# Tuning an antibody against sorcin, side chain by side chain

The target is the calcium-binding protein sorcin: MVQRDMSGTLGFNEFKELWAVLNGWRQHFINFDSDRSGTVDPQELQKALTTMGFRLSPQAVTAVAKRYSTHGKITFDDYIACCVKLRALTDSFRRRDTSQQGVVNFPVDAFIQCVMSI

The starting binder is an antibody Fv: VH: EVQLVESGGGLVQPGGSLRLSCAASGFTFSSHWMNWVRQAPGKGLEWVGQIDNKAYDGTTHYAESVKGRFTISRDDSKNSLYLQMNSLKTEDTAVYYCARVAFPYDRGLDYWGQGTTVTVSS VL: DIVMTQTPLSLSVTPGQPASISCKSSQSLINYDAKSNLNWVLQKPGQSPQRLIYEASNRFSGVPDRFSGSGSGTDFTLKISRVEAEDVGVYYCMQSIYPTTFGQGTKLEIK

Folding the sequences together gives this model.
């Protein structure tokens, strides 16, 4: 998302966008890290993702929390990795969802390319 | 064209119950999250709650002011949204609107019904 | 909960003149995609609310181009370049991050 050219370099506007996104994500993590341990539990992750606008079903949230938990806790680094992945998946889905129905037909090869490139 | 029509409002005493309905047409109701919003006489808009669609387990969400007293439900086969209001208080007096969430990426309320009036007084 | 604060609460405008309404949120409204979850809604006298602006600056279908929204994060503005008689009503800002909350409303009148 932030990187727009094929060279791999970041422009000033792309950096500003990334900074704004990360600060927003950080604020949501801090709001739910109630004991200030630097970690959140899966339920706190679920609330943070929901308040950030990731409209995930309970089953999807459970799967995400499982993937990014270590010993029942999600660190700030795990949380950032989770948000990056979810944004990339959502952006890829949204680009193909031209009718905005929340459903997209993915050719198998295009799906594999999308998932493996994120 | 998207249409939302509320019904079921009326006069009720404190402690009483009332059930509101919202009939939807012109869109795939079962795919959308739905909200109730109310407006007390001469006051601003206040969110009451939300019900998700089936893909999101029909999960319900409530404002603290109504939690435990109000229940949101839906019947997708009848394209209908419901609000069951129990233990009504005078501060629940308002016009009640149903509203549709702009699904799936824009999260605001894009279409609103005309509202139905609930009056709670002794 | 995210508190939405509007100023002014009342506005009296001569037809043809501009109007501006401010909305401030107690927390950032920036979503995962860097867009701001800020909407403007108009309730004309005797009518239900109707959507004007979504994602801070996008006009909803059928909204005249004299309406514009701007801002990001916590500070937002709705502008009407030339107020017309049909613009009378109460303007609300709102956010739907969770839970949905509304500003107090700004009543626009023609003088």
């Amino acid at each position: 998302m932030v990187q727009r050219d094929m060279s791999g370099t970041l422009g000033f506007n792309e950096f500003k966008e990334l900074w704004a996104v990360l600060n927003g994500w950080r604020q949501h993590f801090i709001n739910f890290d109630s004991d200030r341990s630097g970690t959140v539990d899966p339920q706190e992750l679920q609330k943070a993702l929901t308040t950030m606008g990731f409209r995930l079903s309970p089953q999807a949230v459970t799967a995400v929390a499982k993937r990014y938990s270590t010993h029942g806790k999600i660190t700030f680094d795990d949380y950032i990795a989770c948000c990056v992945k979810l944004r990339a998946l959502t952006d890829s889905f949204r680009r193909r969802d031209t009718s905005q129905q929340g459903v997209v037909n993915f050719p198998v090869d295009a799906f594999i390319q999308c998932v493996m490139s994120i | 064209e998207v249409q939302l029509v509320e019904s079921g409002g009326g006069l009720v005493q404190p402690g009483g119950s009332l059930r509101l309905s919202c009939a939807a047409s012109g869109f795939t109701f079962s795919s959308h999250w739905m909200n109730w919003v109310r407006q007390a006489p001469g006051k601003g808009l206040e969110w009451v709650g939300q019900i998700d669609n089936k893909a999101y387990d029909g999960t319900t969400h409530y404002a603290e002011s109504v939690k435990g007293r109000f229940t949101i439900s839906r019947d997708d086969s009848k394209n209908s949204l419901y609000l069951q209001m129990n233990s009504l208080k005078t501060e629940d007096t308002a016009v009640y609107y149903c509203a549709r969430v702009a699904f799936p990426y824009d999260r605001g309320l894009d279409y609103w019904g005309q509202g139905t009036t609930v009056t709670v007084s002794s | 909960d995210i508190v939405m604060t509007q100023t002014p609460l009342s506005l009296s405008v001569t037809p043809g003149q501009p109007a501006s309404i401010s909305c401030k949120s107690s927390q950032s409204l920036i979503n995962y995609d860097a867009k701001s979850n800020l909407n403007w809604v108009l309730q004309k006298p005797g009518q239900s609310p109707q959507r004007l602006i979504y994602e801070a600056s996008n006009r909803f279908s059928g909204v005249p181009d004299r309406f514009s929204g701007s801002g990001s994060g916590t500070d937002f503005t709705l502008k009407i370049s030339r107020v017309e008689a049909e613009d009378v009503g109460v303007y609300y800002c709102m956010q739907s991050i969770y839970p949905t909350t509304f500003g107090q409303g700004t009543k626009l009148e023609i003088k």

Numbering runs sequentially along each chain shown, without an antibody numbering scheme. Binder residues are labelled heavy or light, and all others belong to sorcin. Every structure and binding outcome here comes from computation, and none has been measured.

The site spans several sorcin helices and two loop stretches, one around G53, F54 and R55, the other from D97 to V103. At the start, heavy W33, heavy Y56 and heavy R107 gather around R55, while heavy Y105 lies against R94, D97 and Q100. Light Y32 sits among M52, G53, F54, R87 and T90, and light I97 rests on T51. Each trial is compared with the working design, meaning the best variant so far.

## 1. Heavy G58->Y and light N31->T

Heavy G58, in CDR-H2, has no lasting contact with sorcin, and light N31, in CDR-L1, grazes M52 and G53. The changes have no net effect on predicted binding, and neither is kept.

Light T31 settles against both neighbours, but heavy Y58 finds no partner. The closer fit appears to be worth little.

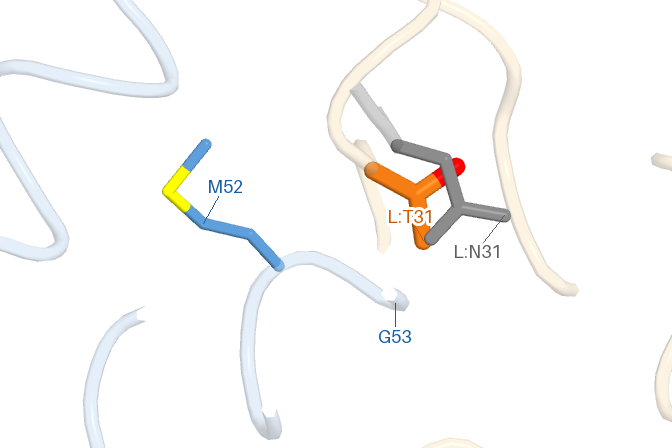
Light N31->T beside M52 and G53, with the old side chain gray, the new one orange and sorcin's residues blue. Dashes in these pictures mark polar contacts in a single prediction; the description keeps to bonds found in a majority of the models.

## 2. Light Y98->L

Light Y98 sits in CDR-L3 without a steady hold on the target. The binder bearing leucine here is predicted to engage sorcin about as tightly as the working design, which stays as it is.

The leucine makes no stable contact either, probably explaining the tolerance.

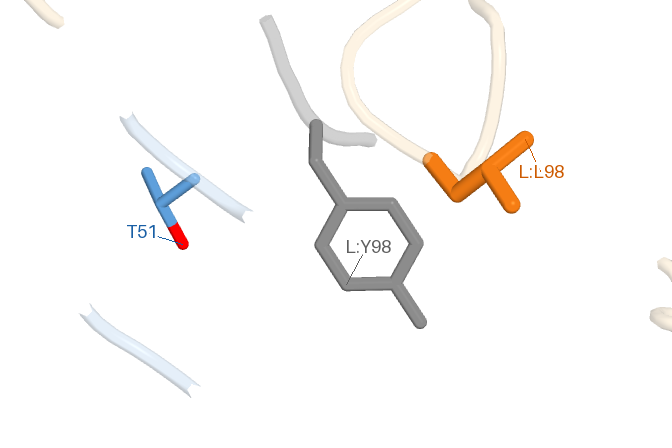
Light Y98->L, shown with sorcin's T51.

## 3. Light N31->T and light E55->P

Light N31 brushes M52 and G53, while light E55, in CDR-L2, only just reaches R94. For modelled binding, the pair is inconsequential and is set aside.

Light T31 leans on M52, and light P55 loses touch with R94. The glutamate's marginal contact seems dispensable, despite the complementary charges.

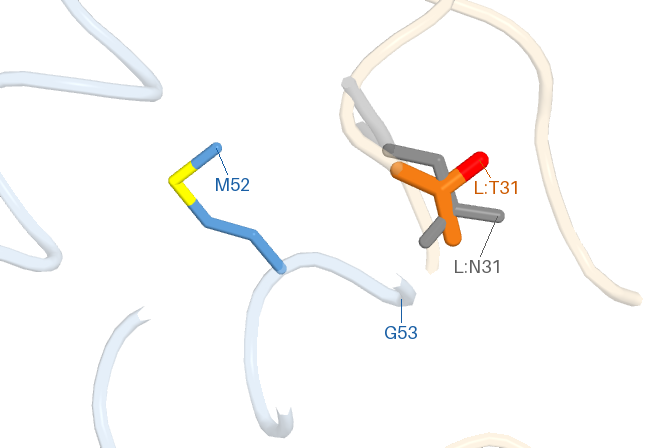
Light N31->T near M52 and G53.

## 4. Heavy F103->S and light N31->Q

Heavy F103, in CDR-H3, skims Q100 and G102, much as light N31 skims M52 and G53. What follows from these changes is stronger predicted binding, and both enter the working design.

Heavy S103 fits against Q100, and light Q31 against M52. Heavy S31 gains a hydrogen bond to Q101 and heavy P104 also meets that residue, though heavy Y56 leaves L56 and S57. Removing the bulky ring may let the heavy chain settle against the Q100 loop, but neither change is tested alone.

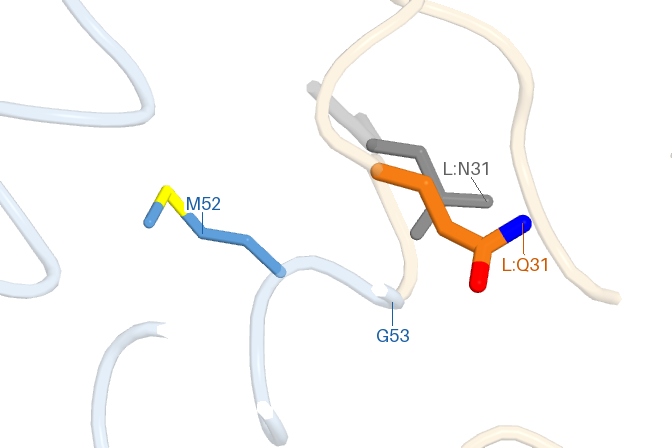
Light N31->Q alongside M52 and G53.

## 5. Light I30->Q

Light I30, in CDR-L1, makes only glancing contact with H28. The glutamine variant is expected to hold sorcin more tightly than the working design does, and replaces it.

Light Q30 hydrogen-bonds to the backbone of A20, and its own backbone bonds to H28. Nearby, light Q27 gains a hydrogen bond to sorcin's N31. A flexible amide likely suits this helical surface because it offers polar bonding that an isoleucine side chain cannot.

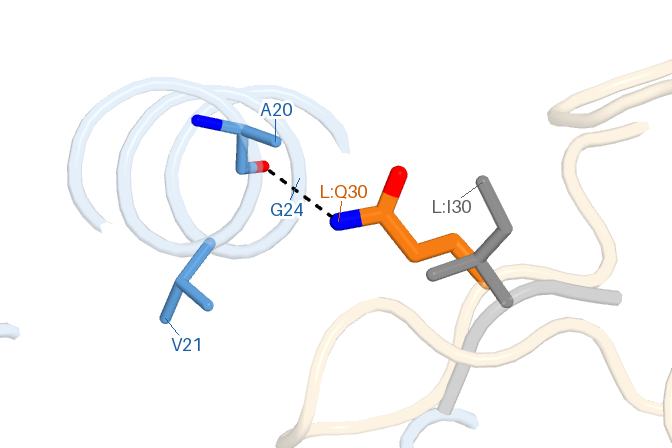
Light I30->Q with A20, V21 and G24.

## 6. Heavy D52->E and light A34->V

Heavy D52, in CDR-H2, now forms a salt bridge with R55, and light A34, in CDR-L1, touches A20 and V21. The changes make little difference to computed binding and are dropped.

Heavy E52 keeps the bridge and light V34 keeps the same neighbours, so these conservative swaps seem to do the same jobs. Light K35 also comes near the similarly charged R94.

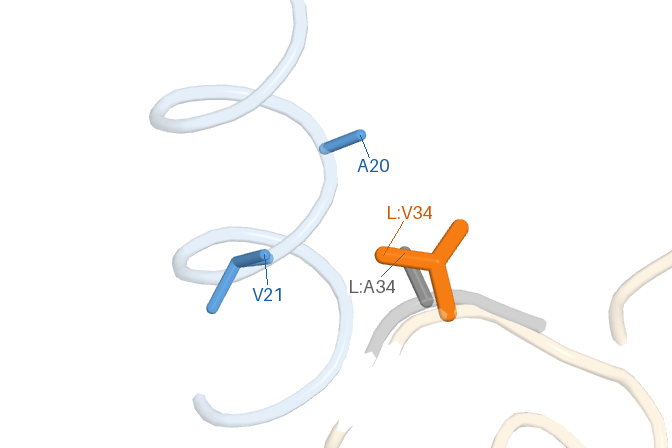
Light A34->V next to A20 and V21.

## 7. Heavy P104->I and light Y98->L

Heavy P104, in CDR-H3, rests on Q101, while light Y98 still lacks a steady partner. The result is enhanced predicted binding, and both changes carry forward.

Heavy I104 lies against Q101 and G102 and makes a backbone-to-backbone hydrogen bond with Q100. Proline has no backbone NH and restricts loop shape, so replacing it plausibly permits this bond. Light L98 remains out of contact and is neutral alone in trial 2, which points to the heavy change as the cause.

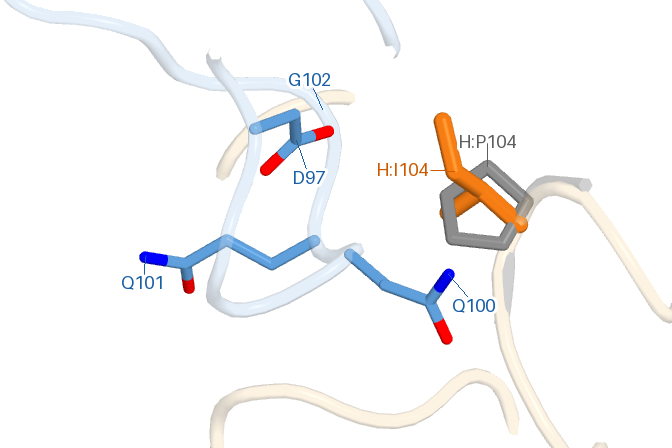
Heavy P104->I with D97, Q100, Q101 and G102.

## 8. Heavy S31->F and light D33->G

Heavy S31, in CDR-H1, hydrogen-bonds to Q101, and light D33, in CDR-L1, brushes V21, R87 and R94. This variant's modelled grip roughly matches that of the working design, so it is not adopted.

Heavy F31 trades the hydrogen bond for packing against S99 and Q101, perhaps an even exchange. Light G33 stays on the fringe of the interface.

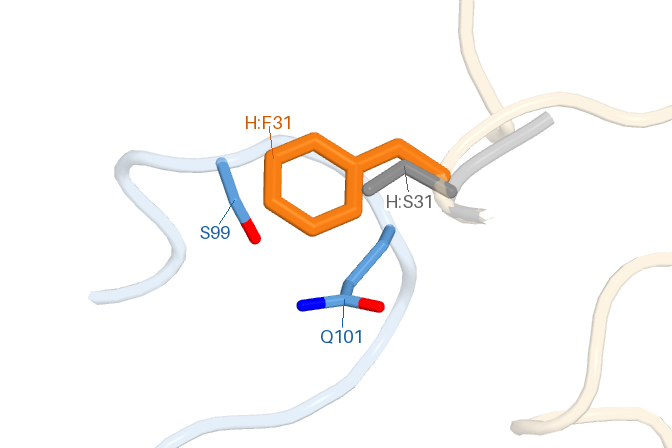
Heavy S31->F beside S99 and Q101.

## 9. Heavy Y56->N and heavy S103->G

Heavy Y56, in CDR-H2, lies against R55, and heavy S103 against Q100. For predicted binding, the pair is harmful, and the working design stands.

Heavy N56 bonds to the backbone of Q101 instead, and heavy G103 scarcely reaches Q100. Heavy I104 shifts its packing from Q101 and G102 to Q100. Losing the ring beside R55, loosening CDR-H3 with glycine, or both could be responsible.

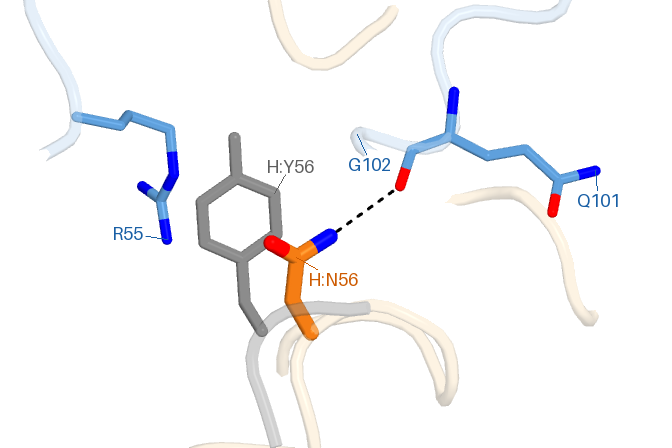
Heavy Y56->N with R55, Q101 and G102.

## 10. Heavy Y56->L and light Y32->S

Heavy Y56 flanks R55. Light Y32, in CDR-L1, nestles among M52, F54, R87 and T90, while its backbone hydrogen-bonds to W25 and M52. A large loss of predicted binding follows, and the changes are discarded.

Heavy L56 makes no lasting contact. Light S32 keeps the backbone bonds and adds one to R87, but packs only against F54. Heavy I104 also loses its backbone bond to Q100. Either missing ring could contribute to the drop.

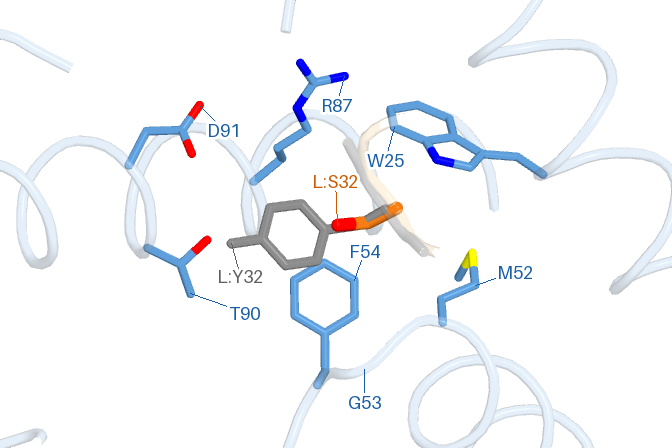
Light Y32->S amid W25, M52, F54, R87 and T90.

## 11. Light Y32->N and light I97->Y

Light Y32 reaches from M52 and F54 across to R87 and T90, and light I97, in CDR-L3, sits on T51. The variant is predicted to engage sorcin far less tightly than the working design and is not kept.

Light Y97 spreads over T51, M52 and G53. Light N32 holds on to M52 and F54 but gives up R87 and T90. Asparagine is probably too short to span this site, though the larger light Y97 may carry its own cost.

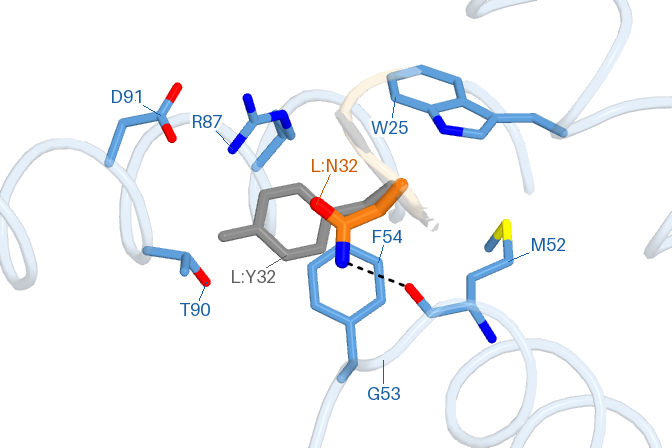
Light Y32->N with M52, F54, R87 and T90.

## 12. Heavy N53->H and heavy R107->L

Heavy N53, in CDR-H2, hydrogen-bonds to the backbone of Q101. Heavy R107, in CDR-H3, lies along G53 and bonds to its backbone. The changes hurt computed binding and are left behind.

Heavy H53 preserves the Q101 bond. Heavy L107 moves against R55, abandoning G53, and the salt bridge from heavy D52 disappears. These lost polar contacts are a plausible cause, although the two changes are not separated.

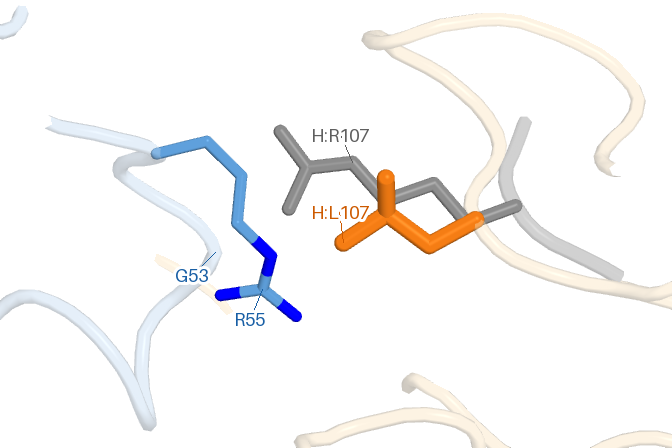
Heavy R107->L near G53 and R55.

## 13. Heavy T59->Y and light Y32->G

Heavy T59, in CDR-H2, has no regular partner, whereas light Y32 contacts M52, F54, R87 and T90. What follows is severely impaired predicted binding, so the working design is unchanged.

Heavy Y59 stays clear of sorcin. Light G32 retains the backbone bonds to W25 and M52 but none of the packing, suggesting that those bonds cannot make up for the ring.

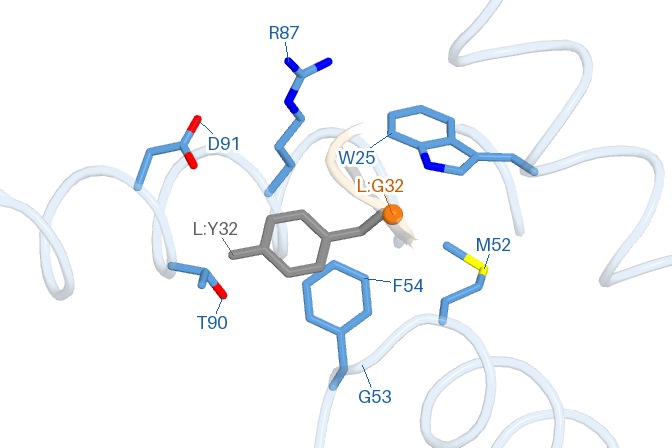
Light Y32->G among W25, M52, F54, R87 and T90.

## 14. Heavy S31->Y and heavy D52->S

Heavy S31 bonds to Q101, and heavy D52 pairs with the charge of R55. The binder bearing both changes is expected to bind less tightly than the working design and is passed over.

Heavy Y31 covers S99 and Q101, as the phenylalanine does in trial 8. Heavy S52 loses the salt bridge, and heavy R107 shifts from G53 toward the positively charged R55. The missing negative charge is therefore the likelier cause.

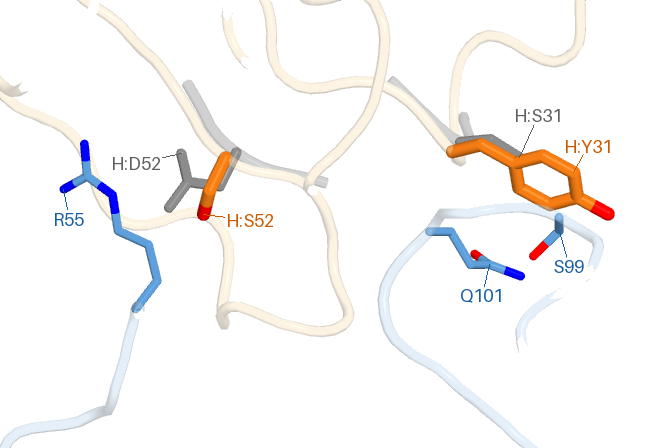
Heavy S31->Y and heavy D52->S with R55, S99 and Q101.

## 15. Heavy N53->S and light Y32->R

Heavy N53 bonds to the Q101 backbone, and light Y32 fills the space between M52, F54, R87 and T90. For predicted binding, the pair is very harmful, and it is rejected.

The variant cannot be placed reliably on sorcin, so contacts cannot explain the result. An arginine near R87 might be repelled, but that is conjecture.

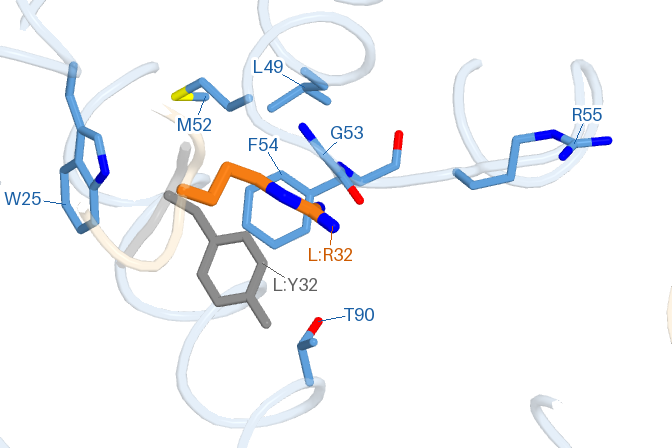
Light Y32->R, laid onto the working design's pose, with W25, M52, F54, R55 and T90.

## What sorcin wants from a binder

The best design overall comes from trial 7: VH: EVQLVESGGGLVQPGGSLRLSCAASGFTFSSHWMNWVRQAPGKGLEWVGQIDNKAYDGTTHYAESVKGRFTISRDDSKNSLYLQMNSLKTEDTAVYYCARVASIYDRGLDYWGQGTTVTVSS VL: DIVMTQTPLSLSVTPGQPASISCKSSQSLQQYDAKSNLNWVLQKPGQSPQRLIYEASNRFSGVPDRFSGSGSGTDFTLKISRVEAEDVGVYYCMQSILPTTFGQGTKLEIK

It carries heavy F103->S, heavy P104->I, light I30->Q, light N31->Q and light Y98->L. Its interface is confidently modelled, and its predicted binding is far better than the starting design's.

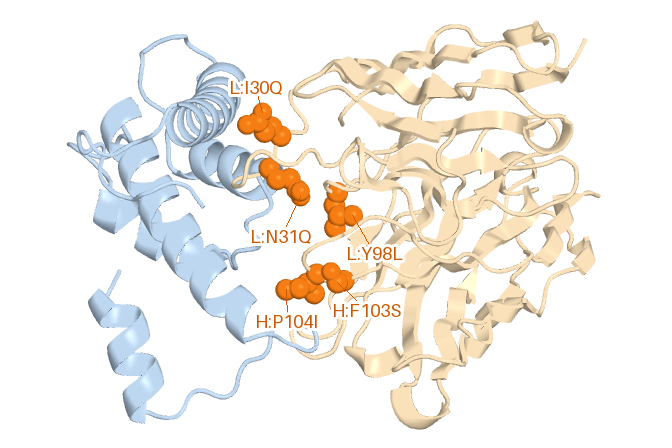
The whole final complex, with sorcin pale blue, the binder pale orange and side chains that differ from the start as orange spheres.

The predictions most clearly favor tyrosine at light 32, spanning M52, F54, R87 and T90. Every variant replacing it fares far worse, though each includes a second change. Around R55, they favor an acid at heavy 52, either aspartate or glutamate, with tyrosine at heavy 56 and arginine at heavy 107 to reach the G53 backbone. These preferences also rest on paired changes.

Along the Q100 loop, the favored combination is a small serine at heavy 103 and an isoleucine at heavy 104 that both packs and offers a backbone NH. Heavy Y105 contacts R94, D97 and Q100 but is never varied. At light 30, glutamine is favored, apparently for its hydrogen bonding to the helix at A20.

Light 98 and heavy 58 look tolerant, with little to gain from the changes tried. The predictions argue against shrinking or charging light Y32, stripping R55 of its acidic and aromatic partners, or trading heavy R107 for a side chain that cannot hydrogen-bond.